Editing a minibinder against a branched-chain amino acid aminotransferase

The target is a branched-chain amino acid aminotransferase from Paenibacillus.

Target sequence: MGLDYQFILIMQESYRDKLFEYVRKNGSLDYGGCASLHFEMDSFIFKYLEGGYDWKPHYDKAEIERFIEPNGKASIGCIYISIKKLDGPNDEIEVSFTAATSDMSRLFEDSISISKWFTDLSIEINSIITYLDLEDDGARIIYFKGLPVHLDLKGDSHLGNLGNNFFDIVKEFSIRYEHFRE

Starting binder: MKKVTEENLELDEESLINILRQINREKREETGDKSPYLTAKDVLSNKLFQKLVKKAKEEGNEELLEFIKEVGKAIFPYEEDLKEYKERVKKI

This is the structural model for those sequences.
């Protein structure tokens, strides 16, 4: 069974153009909703590139440079971008960035640089909430209430078991999110 | 977004979040990092945060004090910062 982990942003539709401007500035958006995104190199990205598309036993660093942009960032594709208009009065959209393979899903989970890219994006488009959807393993919230955060939620954990504090606000949003996914 | 000052400080969750947003904006301006994580030092050195905690303790606002504890778990990805935050918030 393959893993298709996604970074998901809930945001106002009015920021849609700014989202795509950010993608074009920090990656390339081709037709068909496929993108190559430019991330700061880290050890997880290097390992992914070393064994990414083909078996490459012991290729040296110079051969990986074909995925390195002139500014030193790694170009990682194919990442699928989709947009879903959410039901409700607020003109909100769900934007998802979907890993194309299980190896890329593991990269999404492990790379601090990739998480940073989406947190930077979240600031630019004033995201309401940004999280990594880990399917049955739960979710990792990386941006909420205007702040970078790191909050791991277990798969079957119901946010309703949390108190009335910060986590109650996340609970309210999670219940709303589940409704919109129907 | 309402700018929080000493004159308009309310003892509620929204005020805490807005103080944290102000600290984050200051850090972005100082460092050039677009989305920095805050450190325990960044938060604890902020005078509005200190005042919010002090007033919450003086008024016995246990709900806000609990929220202050819980928000640390979300904003500090590293255990060293969370530990320092918990210890030093008690001392305010």
């Amino acid at each position: 069974m393959g893993l298709d982990y996604q970074f998901i942003l809930i945001m106002q539709e009015s920021y849609r153009d700014k989202l795509f401007e950010y993608v074009r500035k920090n990656g390339s958006l081709d037709y068909g909703g496929c993108a190559s995104l430019h991330f700061e190199m880290d050890s997880f990205i290097f390992k992914y590139l070393e064994g990414g598309y083909d078996w490459k036993p012991h290729y040296d660093k110079a051969e990986i440079e074909r995925f390195i942009e002139p500014n030193g960032k790694a170009s990682i594709g194919c990442i699928y971008i989709s947009i879903k208009k959410l039901d409700g009065p607020n003109d909100e959209i769900e934007v998802s960035f979907t890993a194309a393979t299980s190896d890329m899903s593991r990269l999404f989970e492990d790379s601090i640089s990739i998480s940073k890219w989406f947190t930077d994006l979240s600031i630019e488009i004033n995201s309401i909430i940004t999280y990594l959807d880990l399917e049955d393993d739960g979710a990792r919230i990386i941006y909420f209430k205007g702040l970078p955060v790191h909050l791991d939620l277990k798969g079957d954990s119901h946010l309703g078991n949390l108190g009335n504090n910060f986590f109650d606000i996340v609970k309210e949003f999670s219940i709303r999110y589940e409704h919109f996914r129907e | 977004m309402k700018k929080v000052t000493e004159e308009n400080l309310e003892l509620d969750e929204e005020s805490l979040i807005n103080i944290l947003r102000q600290i984050n904006r200051e850090k972005r301006e100082e460092t050039g990092d677009k989305s920095p994580y805050l450190t325990a030092k960044d938060v604890l050195s902020n005078k509005l945060f200190q005042k919010l905690v002090k007033k919450a303790k003086e008024e016995g606002n246990e709900e806000l004090l609990e929220f202050i504890k819980e928000v640390g778990k979300a904003i500090f990805p590293y255990e060293e910062d969370l530990k320092e935050y918990k210890e030093r918030v008690k001392k305010i």

All structures and binding effects described here are computed, not measured.

1. Problem: What does L20M+R21Q+E66I+V71S do to the starting binder? Solution: Computed binding drops sharply. Binder M20 still touches target L147, and Q21 keeps the hydrogen bond to the target's K145 backbone, but contact with target G146 goes and the binder shifts. Polar S71 may also be a poor partner for the target's F166 ring.

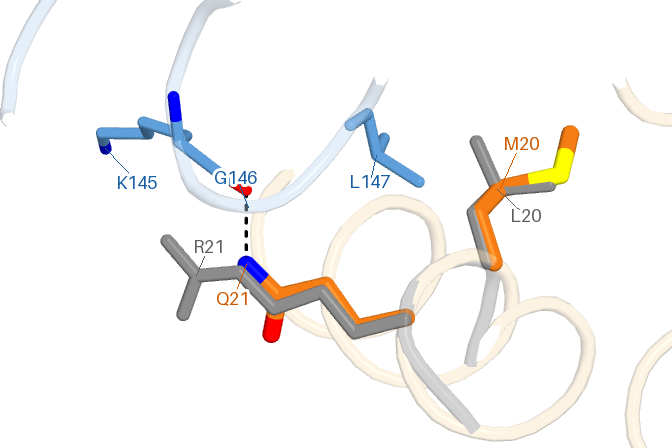
R21Q and L20M near target K145, G146 and L147, with old side chains gray, new ones orange and target residues blue. Here and below, any dashes link polar atoms that lie close in one sampled model; the text follows the consensus of the predictions, so the two can differ.

2. Problem: How does the starting binder respond to F67N? Solution: The predicted effect is positive, making this the best design so far. Binder F67 rests against target N165 and F166, whereas the smaller asparagine finds no lasting partner. The contacts do not explain the gain.

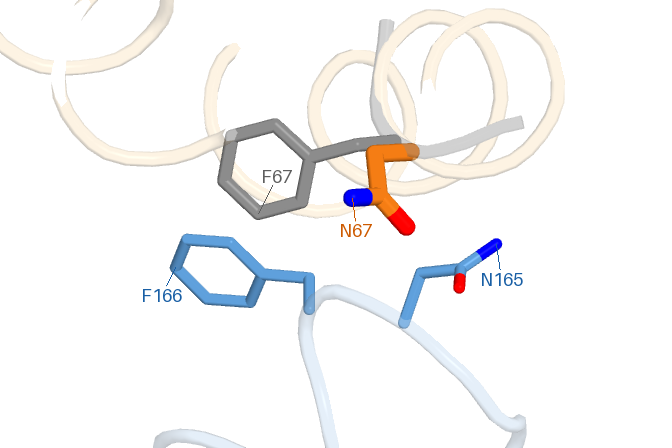
F67N beside target N165 and F166.

3. Problem: What happens when L20S is added? Solution: It is predicted to weaken binding greatly. Leucine in the binder's first helix lies against target L147, and with serine the binder cannot be placed reliably. A small polar group probably cannot replace that hydrophobic packing.

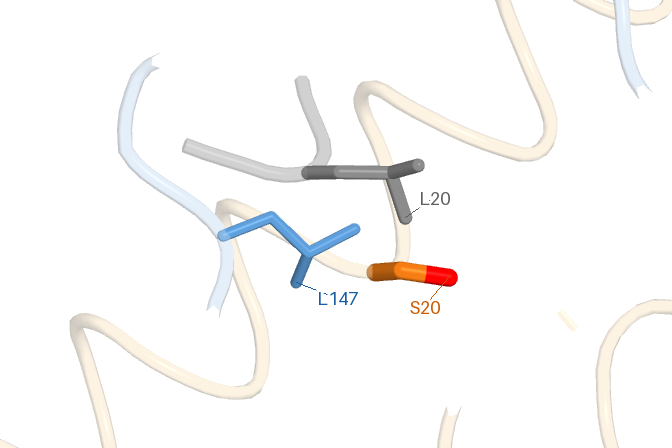
L20S beside target L147.

4. Problem: How does K41E+N67F+K73G+P77K fare? Solution: Computed binding goes down. The binder moves, its restored F67 finds no stable contact, and its V71 leaves target F166. Lysine at 77 still meets target H150, as proline did. Glycine may also loosen the binder's fourth helix.

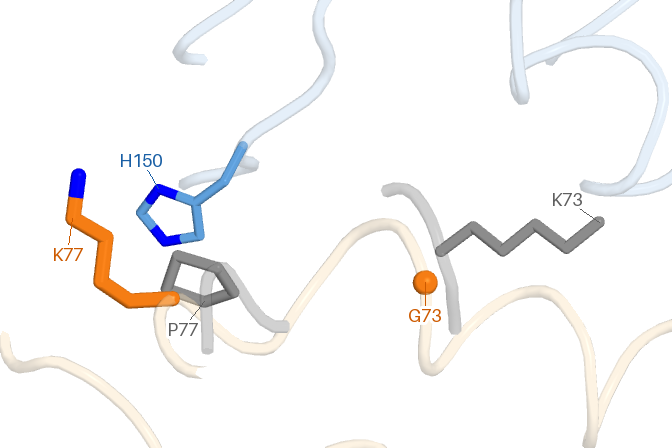
K73G and P77K around target H150.

5. Problem: What about R25K+Y37D+K73Y+Y78N? Solution: Computed binding goes up, and all four edits join F67N in the best design so far. Where binder K73 only grazed target H150, Y73 lies against target F180 and R181 and hydrogen-bonds to their backbone. Binder position 37 trades target P148 and V149 for a hydrogen bond to H150, and the binder's N78 backbone bonds to target Y177. No one edit can take the credit.

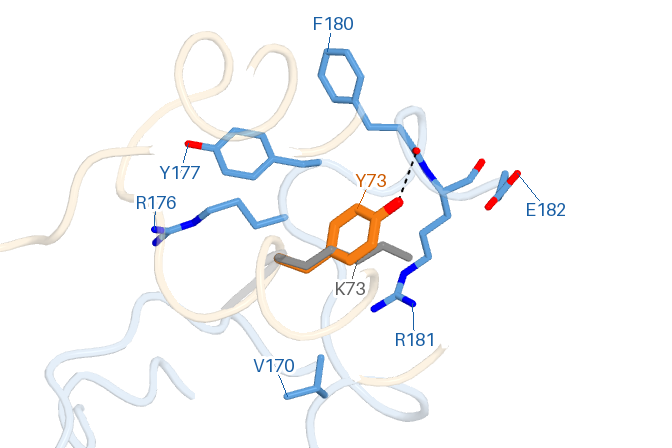
K73Y near target Y177, F180 and R181, with the old binder laid onto the new pose.

6. Problem: Does V71I make a difference? Solution: Predicted binding is essentially unchanged, so valine stays. Both side chains reach from the binder's fourth helix to target F166 and F167, and the extra carbon finds no new partner.

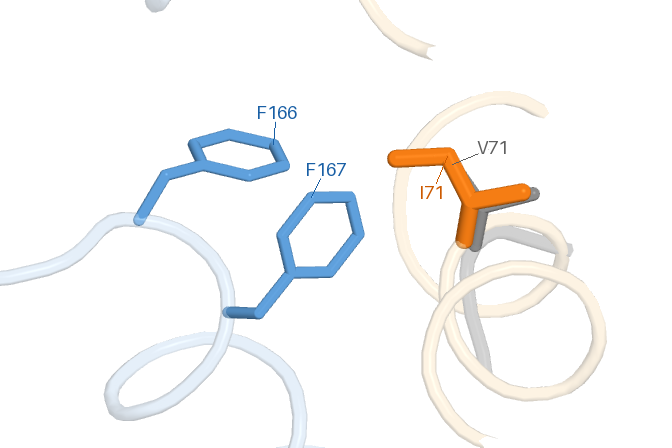
V71I beside target F166 and F167.

7. Problem: What follows from L20P+D33H+E79D+L82S? Solution: The predicted effect is strongly negative, and no dependable bound arrangement emerges. Proline probably disturbs the binder helix facing target L147. The mutant also removes the negative charge paired with target K116 and shortens two side chains that lie against target Y177 and F180.

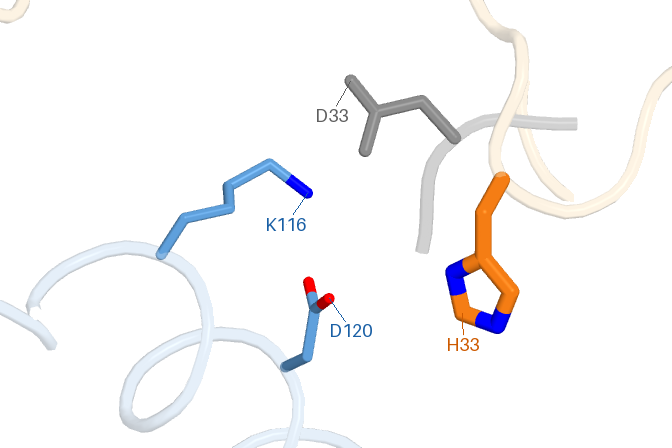
D33H near target K116 and D120, with the mutant laid onto the earlier design's pose.

8. Problem: Where does D37R+N67F+K69I+Y73A lead? Solution: This mutant is predicted to weaken binding. Binder R37 touches target P148 instead of bonding to H150, uncharged I69 loses the salt bridge to target E182, and alanine at 73 retains only target F180. The binder also shifts, giving up contacts with target F166 and F167.

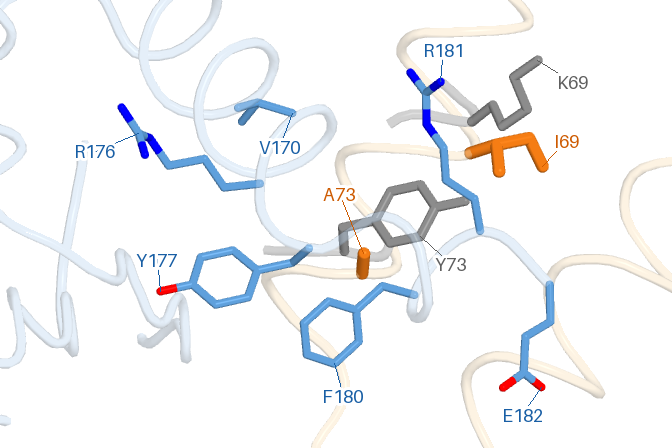
Y73A and K69I near target F180, R181 and E182.

9. Problem: What is the effect of K69H+V71M+Y73W+E79W? Solution: Computed binding falls steeply. The binder has no trustworthy placement, so its new contacts are unknown. It lacks the lysine that pairs with target E182, and two tryptophans may crowd the area around target F180.

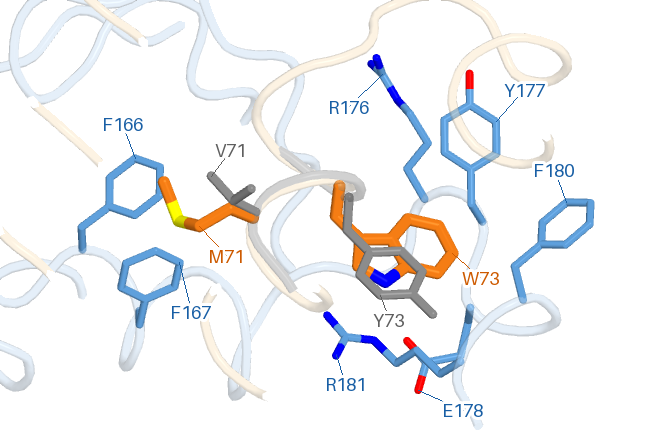
Y73W and V71M near target F166, F167 and F180, with the mutant laid onto the earlier design's pose.

10. Problem: How does N67F+Y73W+P77H+E79F compare with the best design so far? Solution: It is predicted to bind far more weakly, with no clear docking position. Bulky rings replace binder residues that meet target H150, F167, Y177, F180 and R181, so crowding is a possible cause.

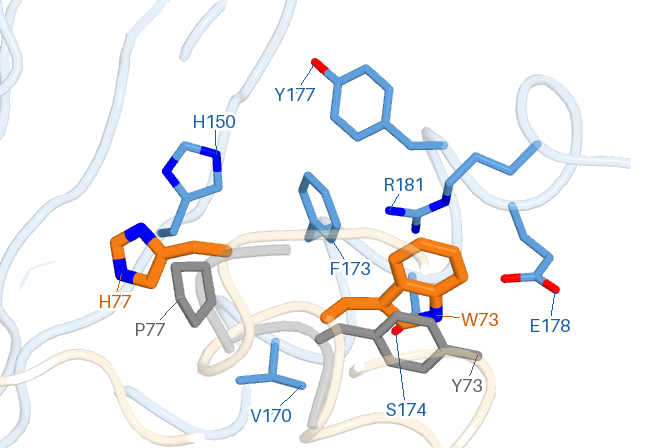
Y73W and P77H near target H150, Y177 and R181.

11. Problem: What does Y73M do alone? Solution: Computed binding holds about level, and tyrosine stays. Methionine lies against target Y177 and R181 without tyrosine's hydrogen bonds to the target backbone, which suggests that those bonds are dispensable.

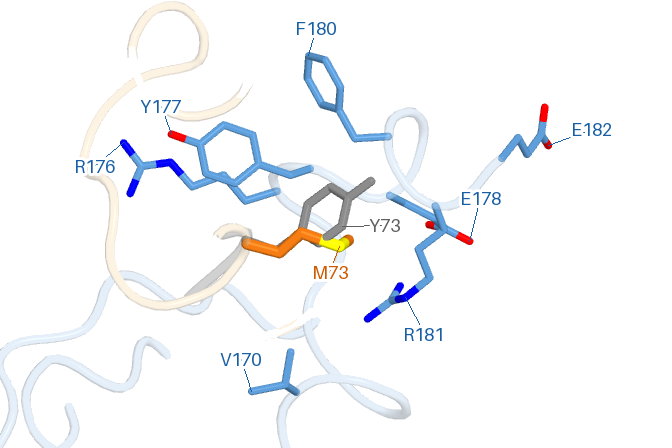
Y73M among target Y177, F180 and R181.

12. Problem: And Y73A alone? Solution: The predicted effect is roughly neutral, so the edit is not kept. Alanine touches target F173 in place of F180 and R181, while binder E70 picks up target V170. Despite its many contacts, the tyrosine ring seems unnecessary for the gain in mutant 5.

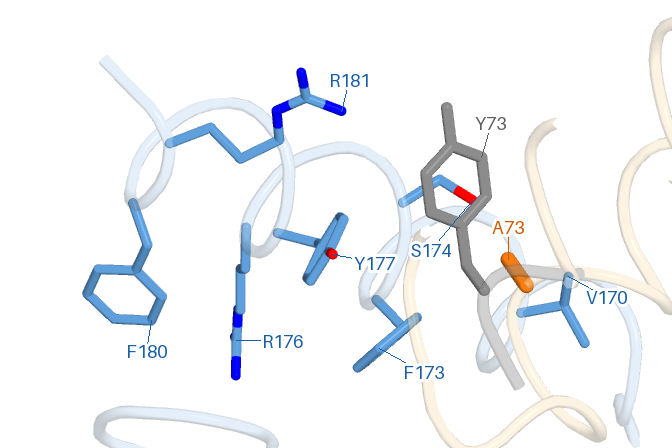
Y73A among target F173, F180 and R181.

13. Problem: What comes of P36A+K69H+Y73M+L82V? Solution: Computed binding goes down a long way. Binder H69 loses the salt bridge to target E182, valine at 82 no longer reaches target Y177 and F180, and binder M73 only skims the surface. Since Y73M is tolerated alone, the other edits or the combination are the likelier cause.

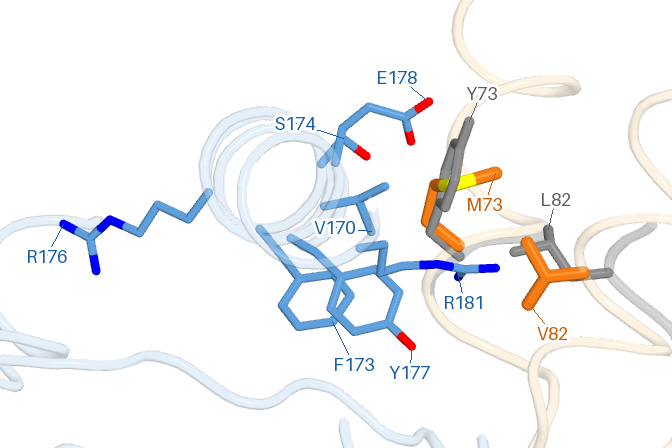
Y73M and L82V near target S174, Y177 and R181.

14. Problem: How does the binder take I17K+E70Q+L82K+K86I? Solution: The predicted effect is heavily negative. Lysines replace hydrophobic residues at 17 and 82, losing target F166, Y177 and F180, plausibly because charge suits this greasy surface poorly. Binder Q70 gives up the salt bridge to target R181, and binder I86 the hydrogen bond to the target's F180 backbone.

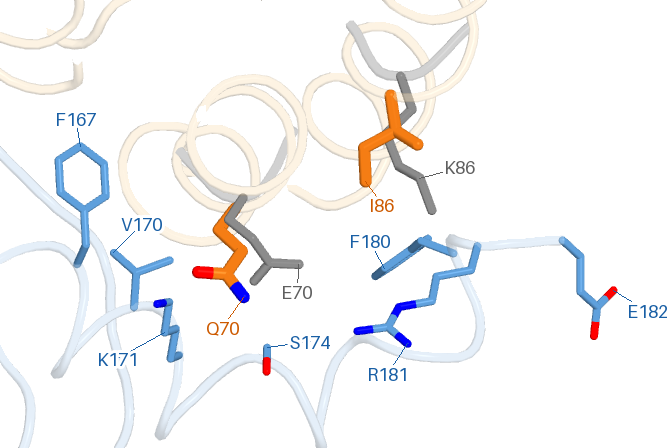
E70Q and K86I near target V170, F180 and R181.

15. Problem: What happens with R21K+P36V+N67L+Y73M? Solution: A large loss of binding is predicted. Binder K21 stays against target L147 but lacks arginine's hydrogen bond to the target's K145 backbone. Target F167 also loses its contacts with binder positions 13, 16, 17 and 67, which may leave its ring poorly covered.

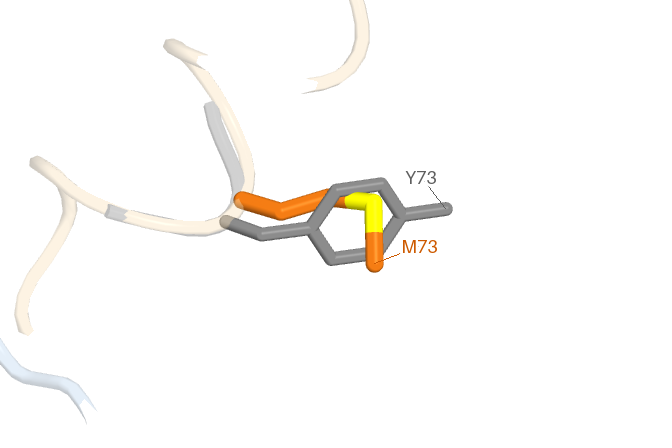
Y73M, with the old binder laid onto the new pose.

16. Problem: Does K34N+K69M+L82I+K86R change anything? Solution: Computed binding declines. The shorter binder N34 only brushes target D120, and the other three positions let go of target Y177, F180 and E182. Even the conservative swaps at 82 and 86 fail to preserve contacts in this combination.

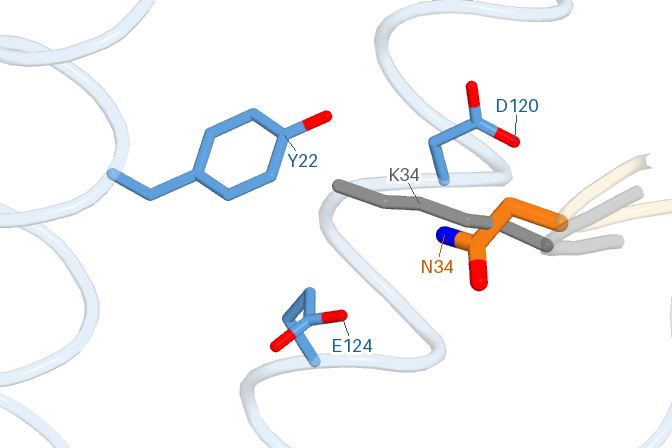
K34N near target Y22, D120 and E124.

17. Problem: What does N67Q+E70L+Y73F+P77K bring? Solution: It is predicted to weaken binding severely. Binder L70 exchanges a salt bridge with target R181 for packing against F167, V170 and K171. Meanwhile, binder F73 lacks tyrosine's hydrogen bonds, position 77 moves from target H150 to the like-charged K154, and binder L16 and I17 leave target F167.

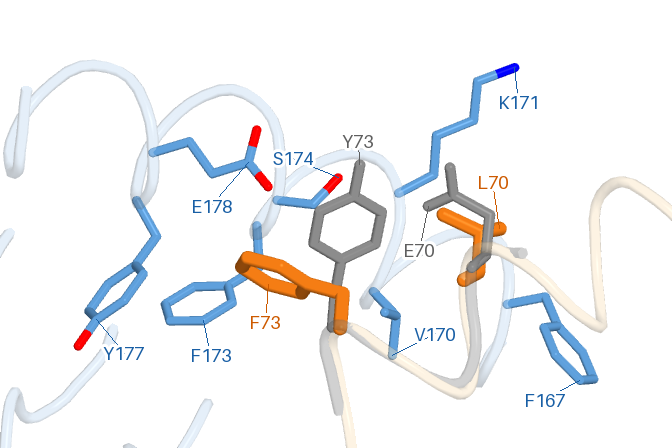
Y73F and E70L near target F167, V170 and Y177, with the old binder laid onto the new pose.

18. Problem: How does I17F+N24H+E26K+E70L fare? Solution: It is predicted to strengthen binding, and all four edits are kept. Binder F17 holds isoleucine's partners, target F166 and F167, and extends to F144 and L147. Binder H24 settles against target L147 and P148, which asparagine only grazed. Binder L70 swaps its salt bridge for target F167, V170, K171 and Y177, while binder K26 makes no lasting contact. Broader hydrophobic burial is a plausible reason, but no edit is isolated, and E70L also appears in the much poorer mutant 17.

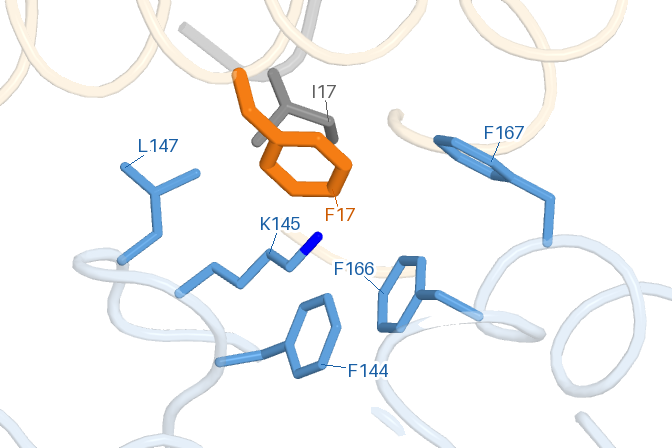
I17F among target F144, L147, F166 and F167.

Mutant 18 is the best design overall, with computed binding far above that of the start. It carries I17F+N24H+R25K+E26K+Y37D+F67N+E70L+K73Y+Y78N.

Final binder: MKKVTEENLELDEESLFNILRQIHKKKREETGDKSPDLTAKDVLSNKLFQKLVKKAKEEGNEELLENIKLVGYAIFPNEEDLKEYKERVKKI

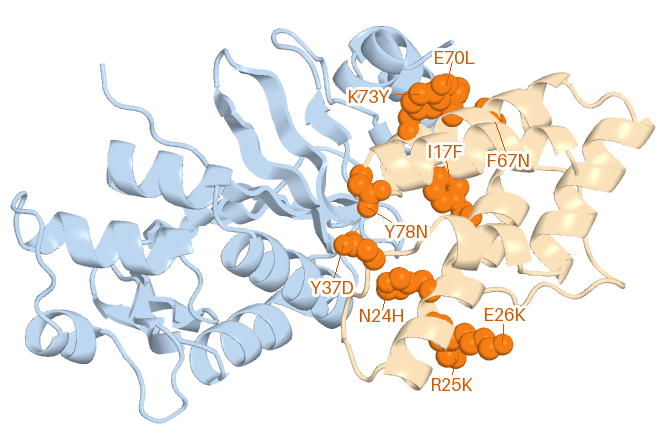
The final complex, with the target pale blue, the binder pale orange and side chains that differ from the start as orange spheres.

So what does this target want? The predictions favor hydrophobic cover over its F144, L147, F166, F167 and V170. The binder supplies this with an aromatic ring at 17, leucines at 20 and 70, and valine at 71, where isoleucine is also tolerated. The evidence is clearest at 20, where serine alone causes a large predicted loss. Position 67 is an exception, with small, polar asparagine preferred over phenylalanine.

Around that patch, the favored design makes polar links. Binder R21 bonds to the backbone of target K145, binder D33 and S35 engage target K116, and binder D37 and the A74 backbone bond to target H150. Binder Y73, E79, L82 and K86 meet the target's stretch from R176 to R181, although 73 also accepts methionine or alanine as single edits.

The predictions argue against serine or proline at 20 and, less certainly, against charge at 17, several bulky rings added together around 73 and 79, or replacing R21, K69, P77 or L82. Apart from L20S, those warnings come from combined edits, so they point to risky positions without establishing the cost of each.